# Mutating an antibody Fv against an McjB C-terminal domain

The binder covered a patch of strands, neighbouring loops and a short helix on the target, a microcin J25-processing protein McjB C-terminal domain-containing protein from unclassified Bacteroidota. All structures and binding effects described here came from prediction, not measurement.

Target sequence: MKYAIYKVFKVSPLERNFFFNAFFTSFFIRIKLIFVPFSKYSKKIGTLNVLPEKTIDFDEVLVANIKQAIRRSVKYSLWRNKCLEQSVTAKKMLQKRNVSSTIYFGVRKNDDKLEAHAWVKIGDTFVIGEKNHDAFTVVAFYT

Starting Fv: VH: QVQLQQSGPELVRPGVSVKISCKGSGYTFAYYYIHWVKQSHAESLEWIGVIYPGNGKTNYNQKFKDKATMTVDISSSTAYLELARLTSEDSAIYYCARSISSNLPFEYWGQGTLVTVSS VL: DIVMTQTPKFLLVSAGDKVTITCKASQSVGILLTWYQQKPGQSPKLLIYYAYNRYAGVPDRFTGSGYGTDFTFTISTVQAEDLAVYFCQQGFSGPQTFGGGTKVEIK

In silico complex, binder last:
């Protein structure tokens, strides 16, 4: 923990602020996912099954900072922080900054097991979860 | 503006192959699925298949697996449908269409390409 | 393959009439049902997706409902520009399949 804190203070103040935002946001999201039924919590994520607008102005530096902050926060999380938690974290961080985004939830069947994946886009740009998203069938999305 | 611009009409003889193009513009071509749809008459739409330009992966309707080949050229933002060994039953309008995911609705459609196979 | 049975095949109506089109799937498709409009000489256009959701720019006279196997598309007060063929489509299971279409004509 001291070693992790030391590394965080070696980055710029901006990168450090994004890291702590992602770190604590993912923690509170994990708590909400345990204690709050998803049907109630999902209403705070966005509007169900509304297709996104095709053109969204956004700061690419902001998106890069969010992606990096979430990646770093996963290294130090003591809680479950998988594609679902990371995607909801990204969605919340973007909402806080008034950037419109869409979170997608997909499933696939793999050797009689259902696998789930979540990813987030701003317009054409992936923020979280791009890897292998094309192998999943979208069952819900929130804008 | 998102646009899908298809190649012009084809009039061909039986046994010949034809290759239809669909050029996408106004968006990031690699990140959106391209579907192909056959319309034999006003009340007959058939899904041929889908290709993801980002990795070139395809999923075909088995009905068309020996007839149709879908490819993409990322550098030109163009999808292609090749129809092999044409017969009169292949005469139709062929559409390309774009979707965000393979199972999401087709938001944008090309203008269609008429293929006529003369006997 | 999932068969989409669309009824009726033809409707001749007056402007202002209510139009109702049904689409029945041979197996459940959940809410993964889409409605398209194809005006004469044009490509299909997306109207309603995921059974209920109106695409951006689609007038509110167009509505959809249903779940599983039985779906309904409604034009509350049909207008002259609504002359078209309407198609349902399931996106649940490959191959994706379309209904046989409903031609709507205005007197």
């Amino acid at each position: 923990m001291k070693y992790a804190i030391y590394k965080v203070f070696k980055v710029s103040p901006l990168e450090r602020n994004f890291f702590f935002n992602a770190f604590f946001t993912s923690f509170f999201i994990r708590i909400k996912l345990i204690f709050v039924p998803f049907s109630k919590y999902s209403k705070k994520i966005g509007t169900l099954n509304v297709l996104p607008e095709k053109t969204i102005d956004f700061d690419e530096v902001l998106v890069a900072n969010i992606k990096q902050a979430i990646r770093r926060s996963v290294k130090y999380s003591l809680w479950r922080n998988k594609c679902l938690e990371q995607s909801v974290t990204a969605k919340k961080m973007l909402q806080k900054r008034n950037v419109s985004s869409t979170i997608y939830f997909g499933v696939r069947k793999n050797d009689d097991k259902l696998e789930a994946h979540a990813w987030v886009k701003i317009g054409d740009t992936f923020v979280i979860g791009e890897k292998n998203h094309d192998a999943f069938t979208v069952v819900a999305f929130y804008t | 503006q998102v646009q899908l611009q298809q190649s012009g009409p084809e009039l061909v003889r039986p046994g010949v192959s034809v290759k239809i193009s669909c050029k996408g513009s106004g968006y990031t071509f690699a990140y959106y699925y391209i579907h192909w749809v056959k319309q034999s008459h006003a009340e007959s739409l058939e899904w041929i298949g889908v290709i993801y330009p980002g990795n070139g992966k395809t999923n075909y309707n088995q009905k068309f697996k020996d007839k149709a080949t879908m490819t993409v050229d990322i550098s030109s933002s163009t999808a292609y449908l090749e129809l092999a060994r044409l017969t009169s039953e292949d005469s139709a309008i062929y559409y390309c269409a774009r979707s965000i995911s393979s199972n999401l609705p087709f938001e944008y459609w090309g203008q269609g390409t008429l293929v006529t196979v003369s006997s | 393959d999932i068969v989409m049975t669309q009824t009726p095949k033809f409707l001749l109506v007056s402007a202002g009439d209510k139009v109702t089109i049904t689409c029945k799937a041979s197996q459940s498709v959940g809410i993964l049902l889409t409605w398209y409009q194809q005006k004469p000489g044009q490509s299909p256009k997306l109207l309603i997706y995921y059974a209920y959701n109106r695409y951006a720019g689609v007038p509110d006279r167009f509505t959809g409902s249903g779940y599983g196997t039985d779906f309904t598309f409604t034009i509350s007060t049909v207008q002259a520009e609504d002359l078209a063929v309407y198609f349902c489509q399931q996106g649940f299971s490959g191959p994706q399949t379309f209904g046989g279409g409903t031609k709507v004509e205005i007197k």

Numbering ran sequentially along each chain. Residues marked heavy or light belong to the binder, and all others to the target. Each variant was built on and compared with the working design, the best one so far.

## Heavy Y52L and I100W

Heavy Tyr52 lay against His133 and Asp134 in the helix, and heavy Ile100, in CDR-H3, against Pro52 and Tyr104. The variant scored far below the starting design. No reliable pose emerged; leucine may have covered the helix poorly, or tryptophan crowded its site.

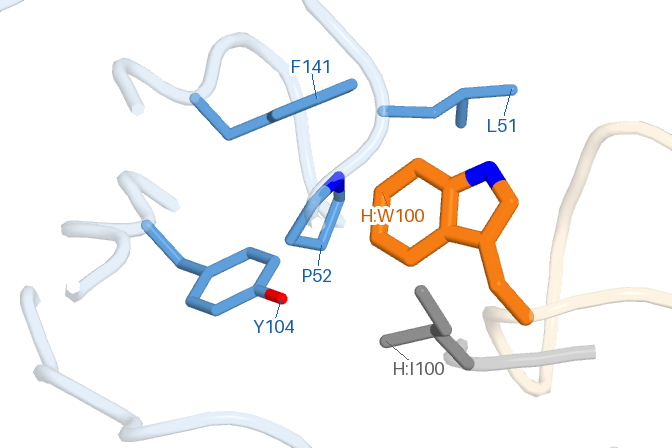
Heavy I100W near Leu51, Pro52, Tyr104 and Phe141, with the old side chain gray, the new orange and target residues blue. These views use one predicted model apiece and draw its polar contacts as dashes; the text goes by what most predictions agree on, which may be fewer bonds.

## Light Y49R and Y50W

Light Tyr49, a framework residue, hydrogen-bonded to the Asn49 and Leu51 backbone. Light Tyr50 touched Asn49 and Phe141 and bonded to the Val138 backbone. Replacing both was predicted to diminish binding sharply. Placement became uncertain, perhaps because neither newcomer reproduced tyrosine's ring and hydroxyl geometry.

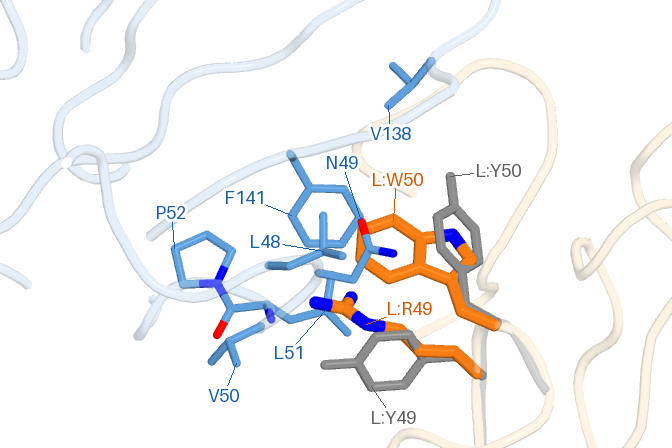
Light Y49R and Y50W, overlaid on the earlier pose, near Asn49, Leu51, Val138 and Phe141.

## Heavy Y31R and light Y49E

Heavy Tyr31, in CDR-H1, rested on Asp124 and Phe126, while light Tyr49 held the Asn49–Leu51 loop. These mutations were expected to hurt badly. The model settled on no clear arrangement, and charged side chains plausibly made poor substitutes for packed rings.

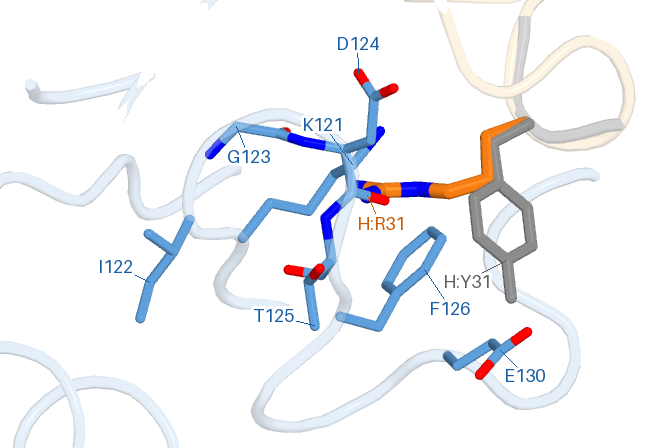
Heavy Y31R, overlaid on the earlier pose, near Lys121, Asp124 and Phe126.

## Heavy Y33L and light N53H

Heavy Tyr33 touched Asp134 and bonded to its backbone; light Asn53 only grazed Asn49. The pair was predicted to destabilize the complex severely. Without a trustworthy pose, the lost ring was only one possible cause.

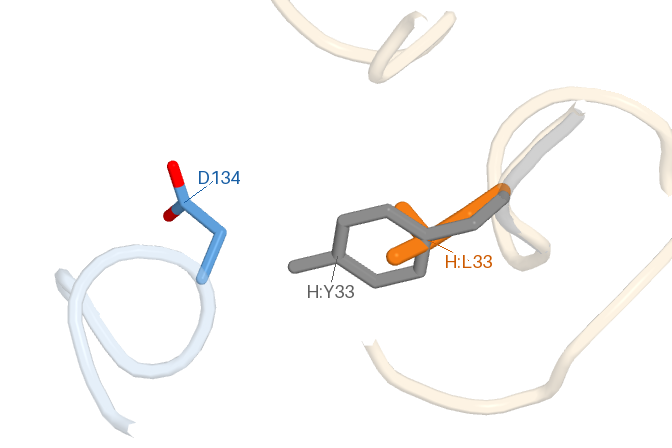
Heavy Y33L, overlaid on the earlier pose, beside Asp134.

## Heavy Y31E and N103R

Heavy Tyr31 contacted Asp124 and Phe126, and heavy Asn103 lay on Thr137 with a hydrogen bond to the Val138 backbone. This variant scored far lower and could not be placed reliably. Arginine may have been too long for that close backbone contact, or glutamate unable to replace the ring.

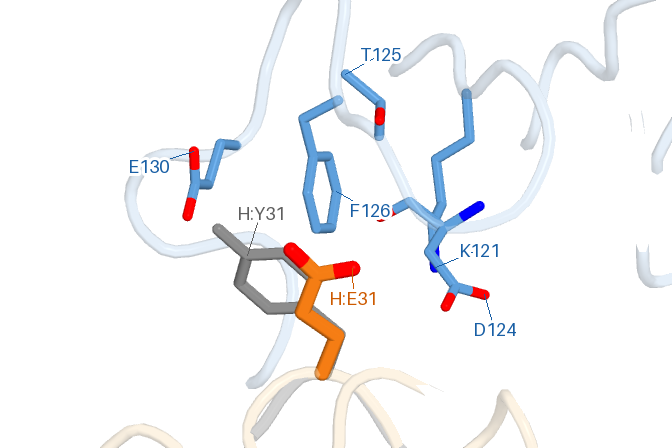
Heavy Y31E, overlaid on the earlier pose, near Asp124, Phe126 and Glu130.

## Heavy L104M and light Y50L

Heavy Leu104 and light Tyr50 both pressed against Phe141. Predicted binding diminished greatly, and the pose was unresolved. Disturbing two partners of one ring, while removing a hydroxyl near Val138, may have been too much.

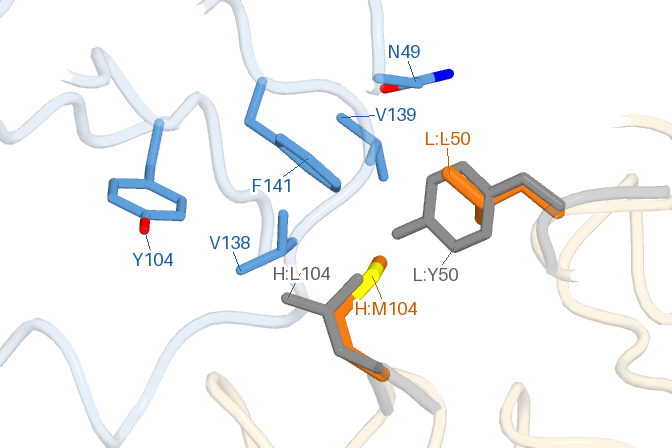
Heavy L104M and light Y50L near Asn49, Val138 and Phe141.

## Heavy N55K and light I31Y

Heavy Asn55, in CDR-H2, hydrogen-bonded to Asp134, and light Ile31, in CDR-L1, scarcely reached Asn49. The pair was predicted to boost binding and entered the working design. Heavy Lys55 formed a salt bridge with Asp134 and light Tyr31 bonded to the Val139 backbone, although heavy Tyr33 lost its packing on Asp134. Either charge pairing or tyrosine's longer reach could explain the gain.

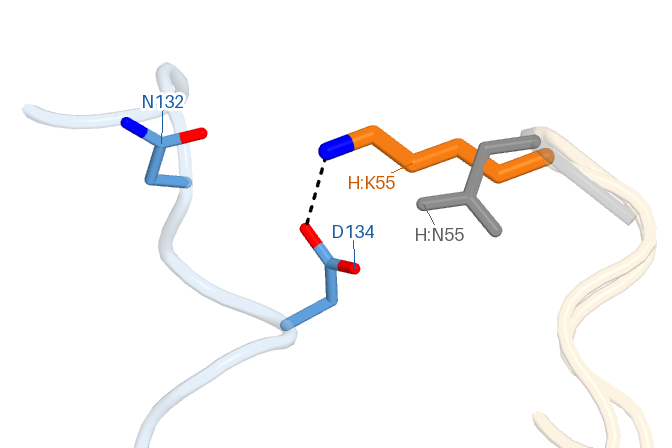
Heavy N55K beside Asn132 and Asp134.

## Heavy Y52D and S101G

Heavy Tyr52 lay on Asp134, while heavy Ser101 brushed Phe136 and Val138. The variant scored far below the working design. Its pose was indeterminate; aspartate may have repelled Asp134, and glycine may have loosened CDR-H3.

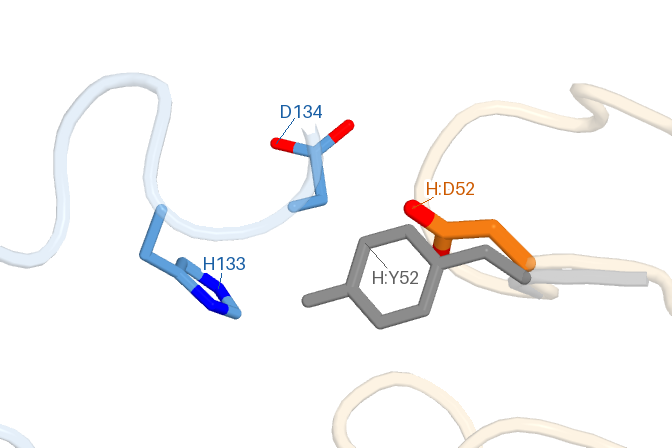
Heavy Y52D, overlaid on the earlier pose, beside His133 and Asp134.

## Light Y49F and Y55F

Both light tyrosines touched Leu51, and light Tyr49 also bonded to that loop's backbone. Removing their hydroxyls was expected to hurt greatly. No dependable pose remained despite the retained rings, suggesting that at least one hydroxyl mattered, most plausibly that of light Tyr49.

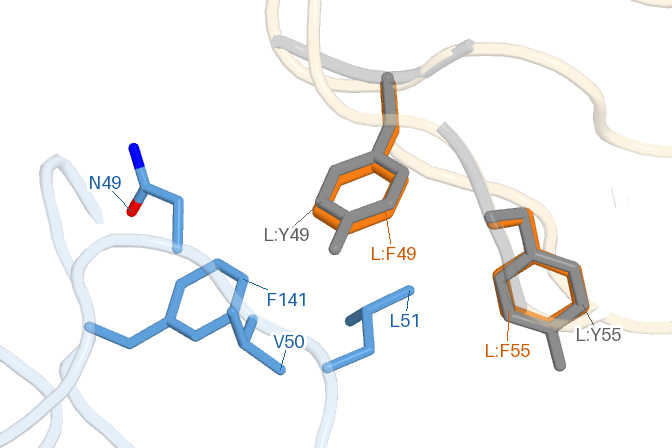
Light Y49F and Y55F, overlaid on the earlier pose, near Asn49, Val50 and Leu51.

## Heavy Y27G and light Y50A

Heavy Tyr27 skimmed Asp124, whereas light Tyr50 engaged Asn49, Val138 and Phe141. The variant scored below the working design. Light Ala50 kept only Asn49, and heavy Thr28 and Tyr32 loosened on Asp124. New contacts with His133, Lys54 and Val50 apparently did not compensate.

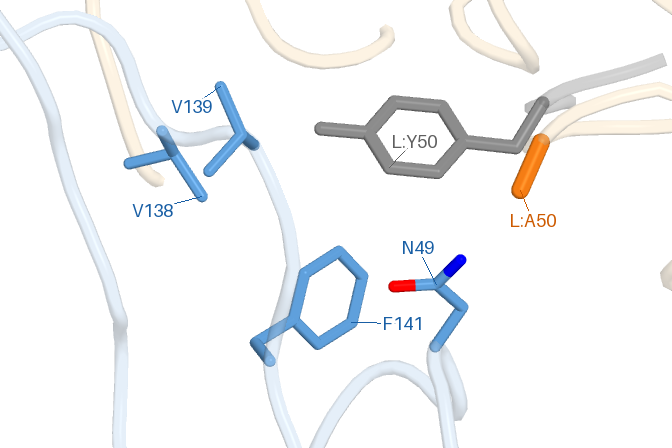
Light Y50A near Asn49, Val138 and Phe141.

## Heavy Y27L and light Y31N

Heavy Tyr27 had little contact with Asp124, and light Tyr31 bonded to the Val139 backbone. A large destabilization of the complex was predicted. The binder's position was unclear; asparagine may have fallen short of the strand, or heavy Tyr27 may have supported its own loop.

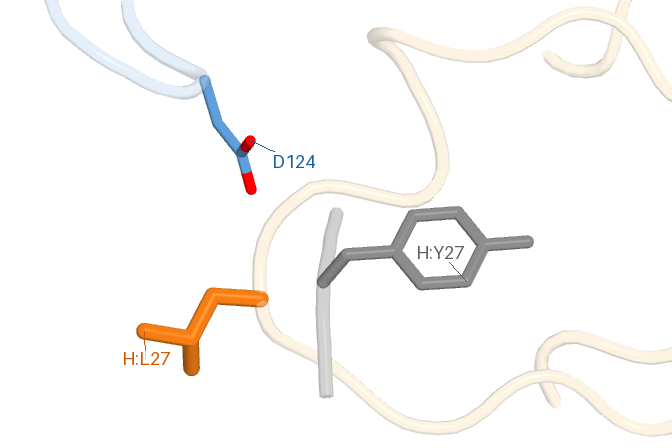
Heavy Y27L, overlaid on the earlier pose, beside Asp124.

## Heavy Y27E and Y31H

Heavy Tyr27 sat at the edge of Asp124, and heavy Tyr31 against Phe126. These mutations were predicted to diminish binding steeply, leaving no credible pose. As with arginine and glutamate, the more polar histidine may have suited Phe126 poorly, though heavy Tyr31 was never changed alone.

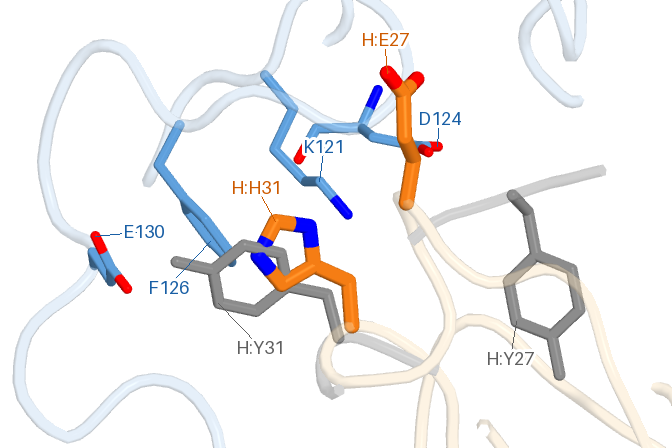
Heavy Y27E and Y31H, overlaid on the earlier pose, near Asp124 and Phe126.

## Heavy Y33F and S101N

Heavy Tyr33 by now hardly met Asp134, and heavy Ser101 only grazed Phe136 and Val138. The pair was predicted to stabilize the complex and was carried forward. Heavy Phe33 settled against His133 and Asp134, heavy Asn101 reached Tyr104 and Val138, and heavy Ser102 bonded to the Phe136 backbone. Closer packing seemingly outweighed two lost contacts, heavy Lys57 with Asp134 and heavy Leu104 with Phe141.

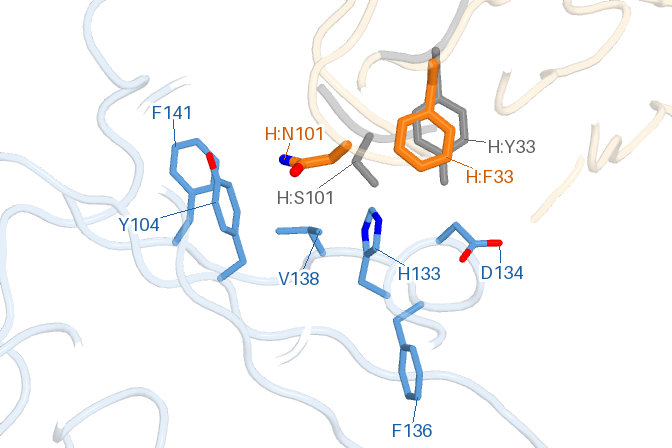
Heavy Y33F and S101N near Tyr104, His133, Asp134 and Val138.

## Heavy N101V and N103K

Heavy Asn101 touched Tyr104 and Val138, and heavy Asn103 bonded to the Val138 backbone. The variant scored far lower. No convincing pose was found, possibly because this strand needed compact amides.

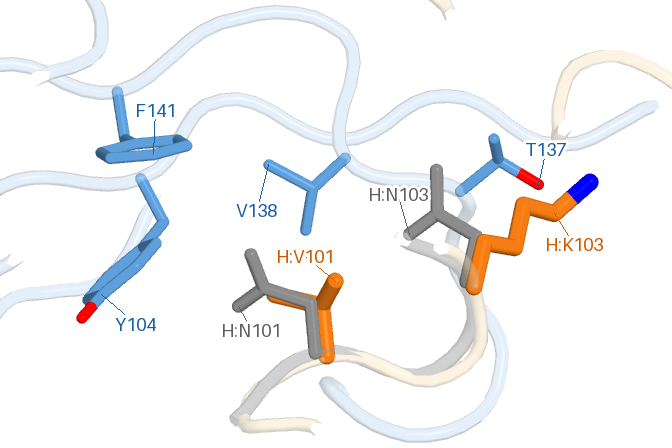
Heavy N101V and N103K, overlaid on the earlier pose, near Tyr104, Thr137 and Val138.

## Heavy Y32T and light L32I

Heavy Tyr32 hydrogen-bonded to Asp124, and light Leu32 touched Val139. Predicted binding was essentially unchanged, so the working design stayed. Light Ile32 kept Val139, while heavy Thr32 nearly lost Asp124 and heavy Thr28 lost a hydrogen bond there. A new salt bridge from heavy Arg98 to Asp124 may have compensated.

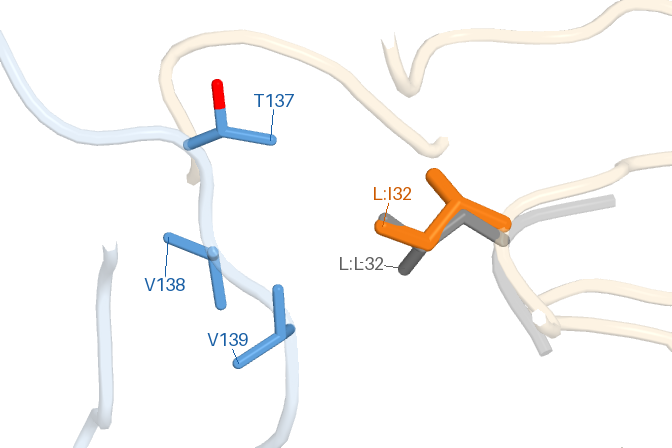
Light L32I near Thr137, Val138 and Val139.

## Heavy N101G and N103E

Both heavy asparagines lay along the Thr137–Val138 strand. Replacing them was expected to hurt severely, and placement was again uncertain. Neither charge had fared well at heavy position 103, hinting that size and hydrogen-bond geometry mattered, although the accompanying mutations clouded this.

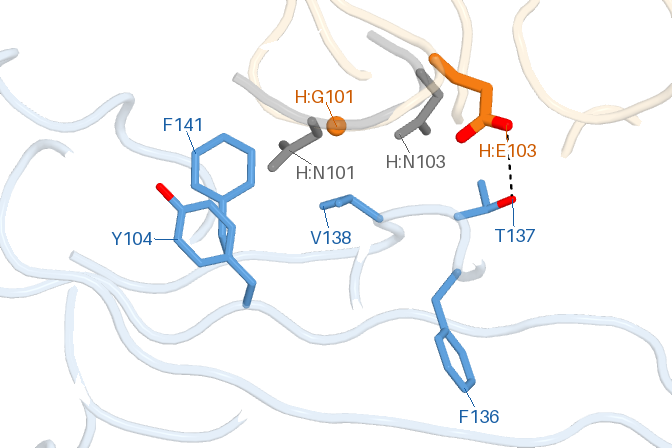
Heavy N101G and N103E near Tyr104, Thr137 and Val138.

## Light L32F and G91S

Light Leu32 rested on Val139, and light Gly91, in CDR-L3, barely reached Thr137. The variant scored above the working design and replaced it. Light Phe32 stayed on Val139, perhaps covering it more fully, while light Ser91 made no consistent target contact. Heavy Lys57 regained its salt bridge and heavy Leu104 met Val138, though heavy Asn101 lost Tyr104 and heavy Ser102 lost its backbone bond. The contacts did not single out either mutation.

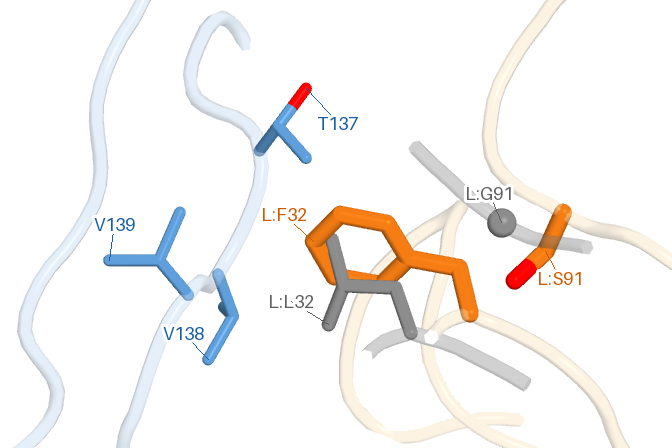
Light L32F and G91S near Thr137, Val138 and Val139.

## What this target wants from a binder

The best design carried heavy Y33F, N55K and S101N with light I31Y, L32F and G91S. It scored far above the start, with a moderately confident predicted interface.

Final Fv: VH: QVQLQQSGPELVRPGVSVKISCKGSGYTFAYYFIHWVKQSHAESLEWIGVIYPGKGKTNYNQKFKDKATMTVDISSSTAYLELARLTSEDSAIYYCARSINSNLPFEYWGQGTLVTVSS VL: DIVMTQTPKFLLVSAGDKVTITCKASQSVGYFLTWYQQKPGQSPKLLIYYAYNRYAGVPDRFTGSGYGTDFTFTISTVQAEDLAVYFCQQSFSGPQTFGGGTKVEIK

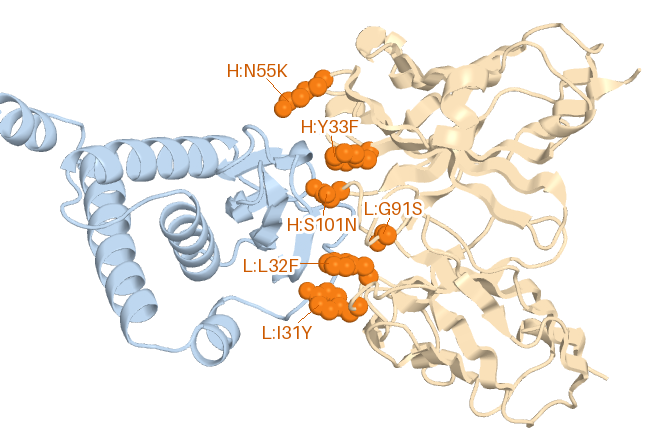
The final complex, with the target pale blue, the binder pale orange and mutated side chains as orange spheres.

Because mutations came in pairs, individual preferences remained inferences. Along the Thr137–Phe141 strand, the predictions favored backbone hydrogen bonds from heavy Asn103 and light Tyr31 and Tyr50, with packing from heavy Asn101, heavy Leu104 and light Phe32. At Asp134 they favored positive charge from heavy Lys55 and Lys57, beside the rings of heavy Phe33 and Tyr52.

They also favored keeping light Tyr49 and Tyr55 on the Leu51 loop, heavy Ile100 against Pro52 and Tyr104, and heavy Tyr31 on Phe126. Asp124 appeared more tolerant, accepting different polar partners. The predictions argued against charge at heavy positions 31 and 103 or light position 49, acid beside Asp134, and removing tyrosines that bonded to the loop or strand backbone around Leu51, Val138 and Val139.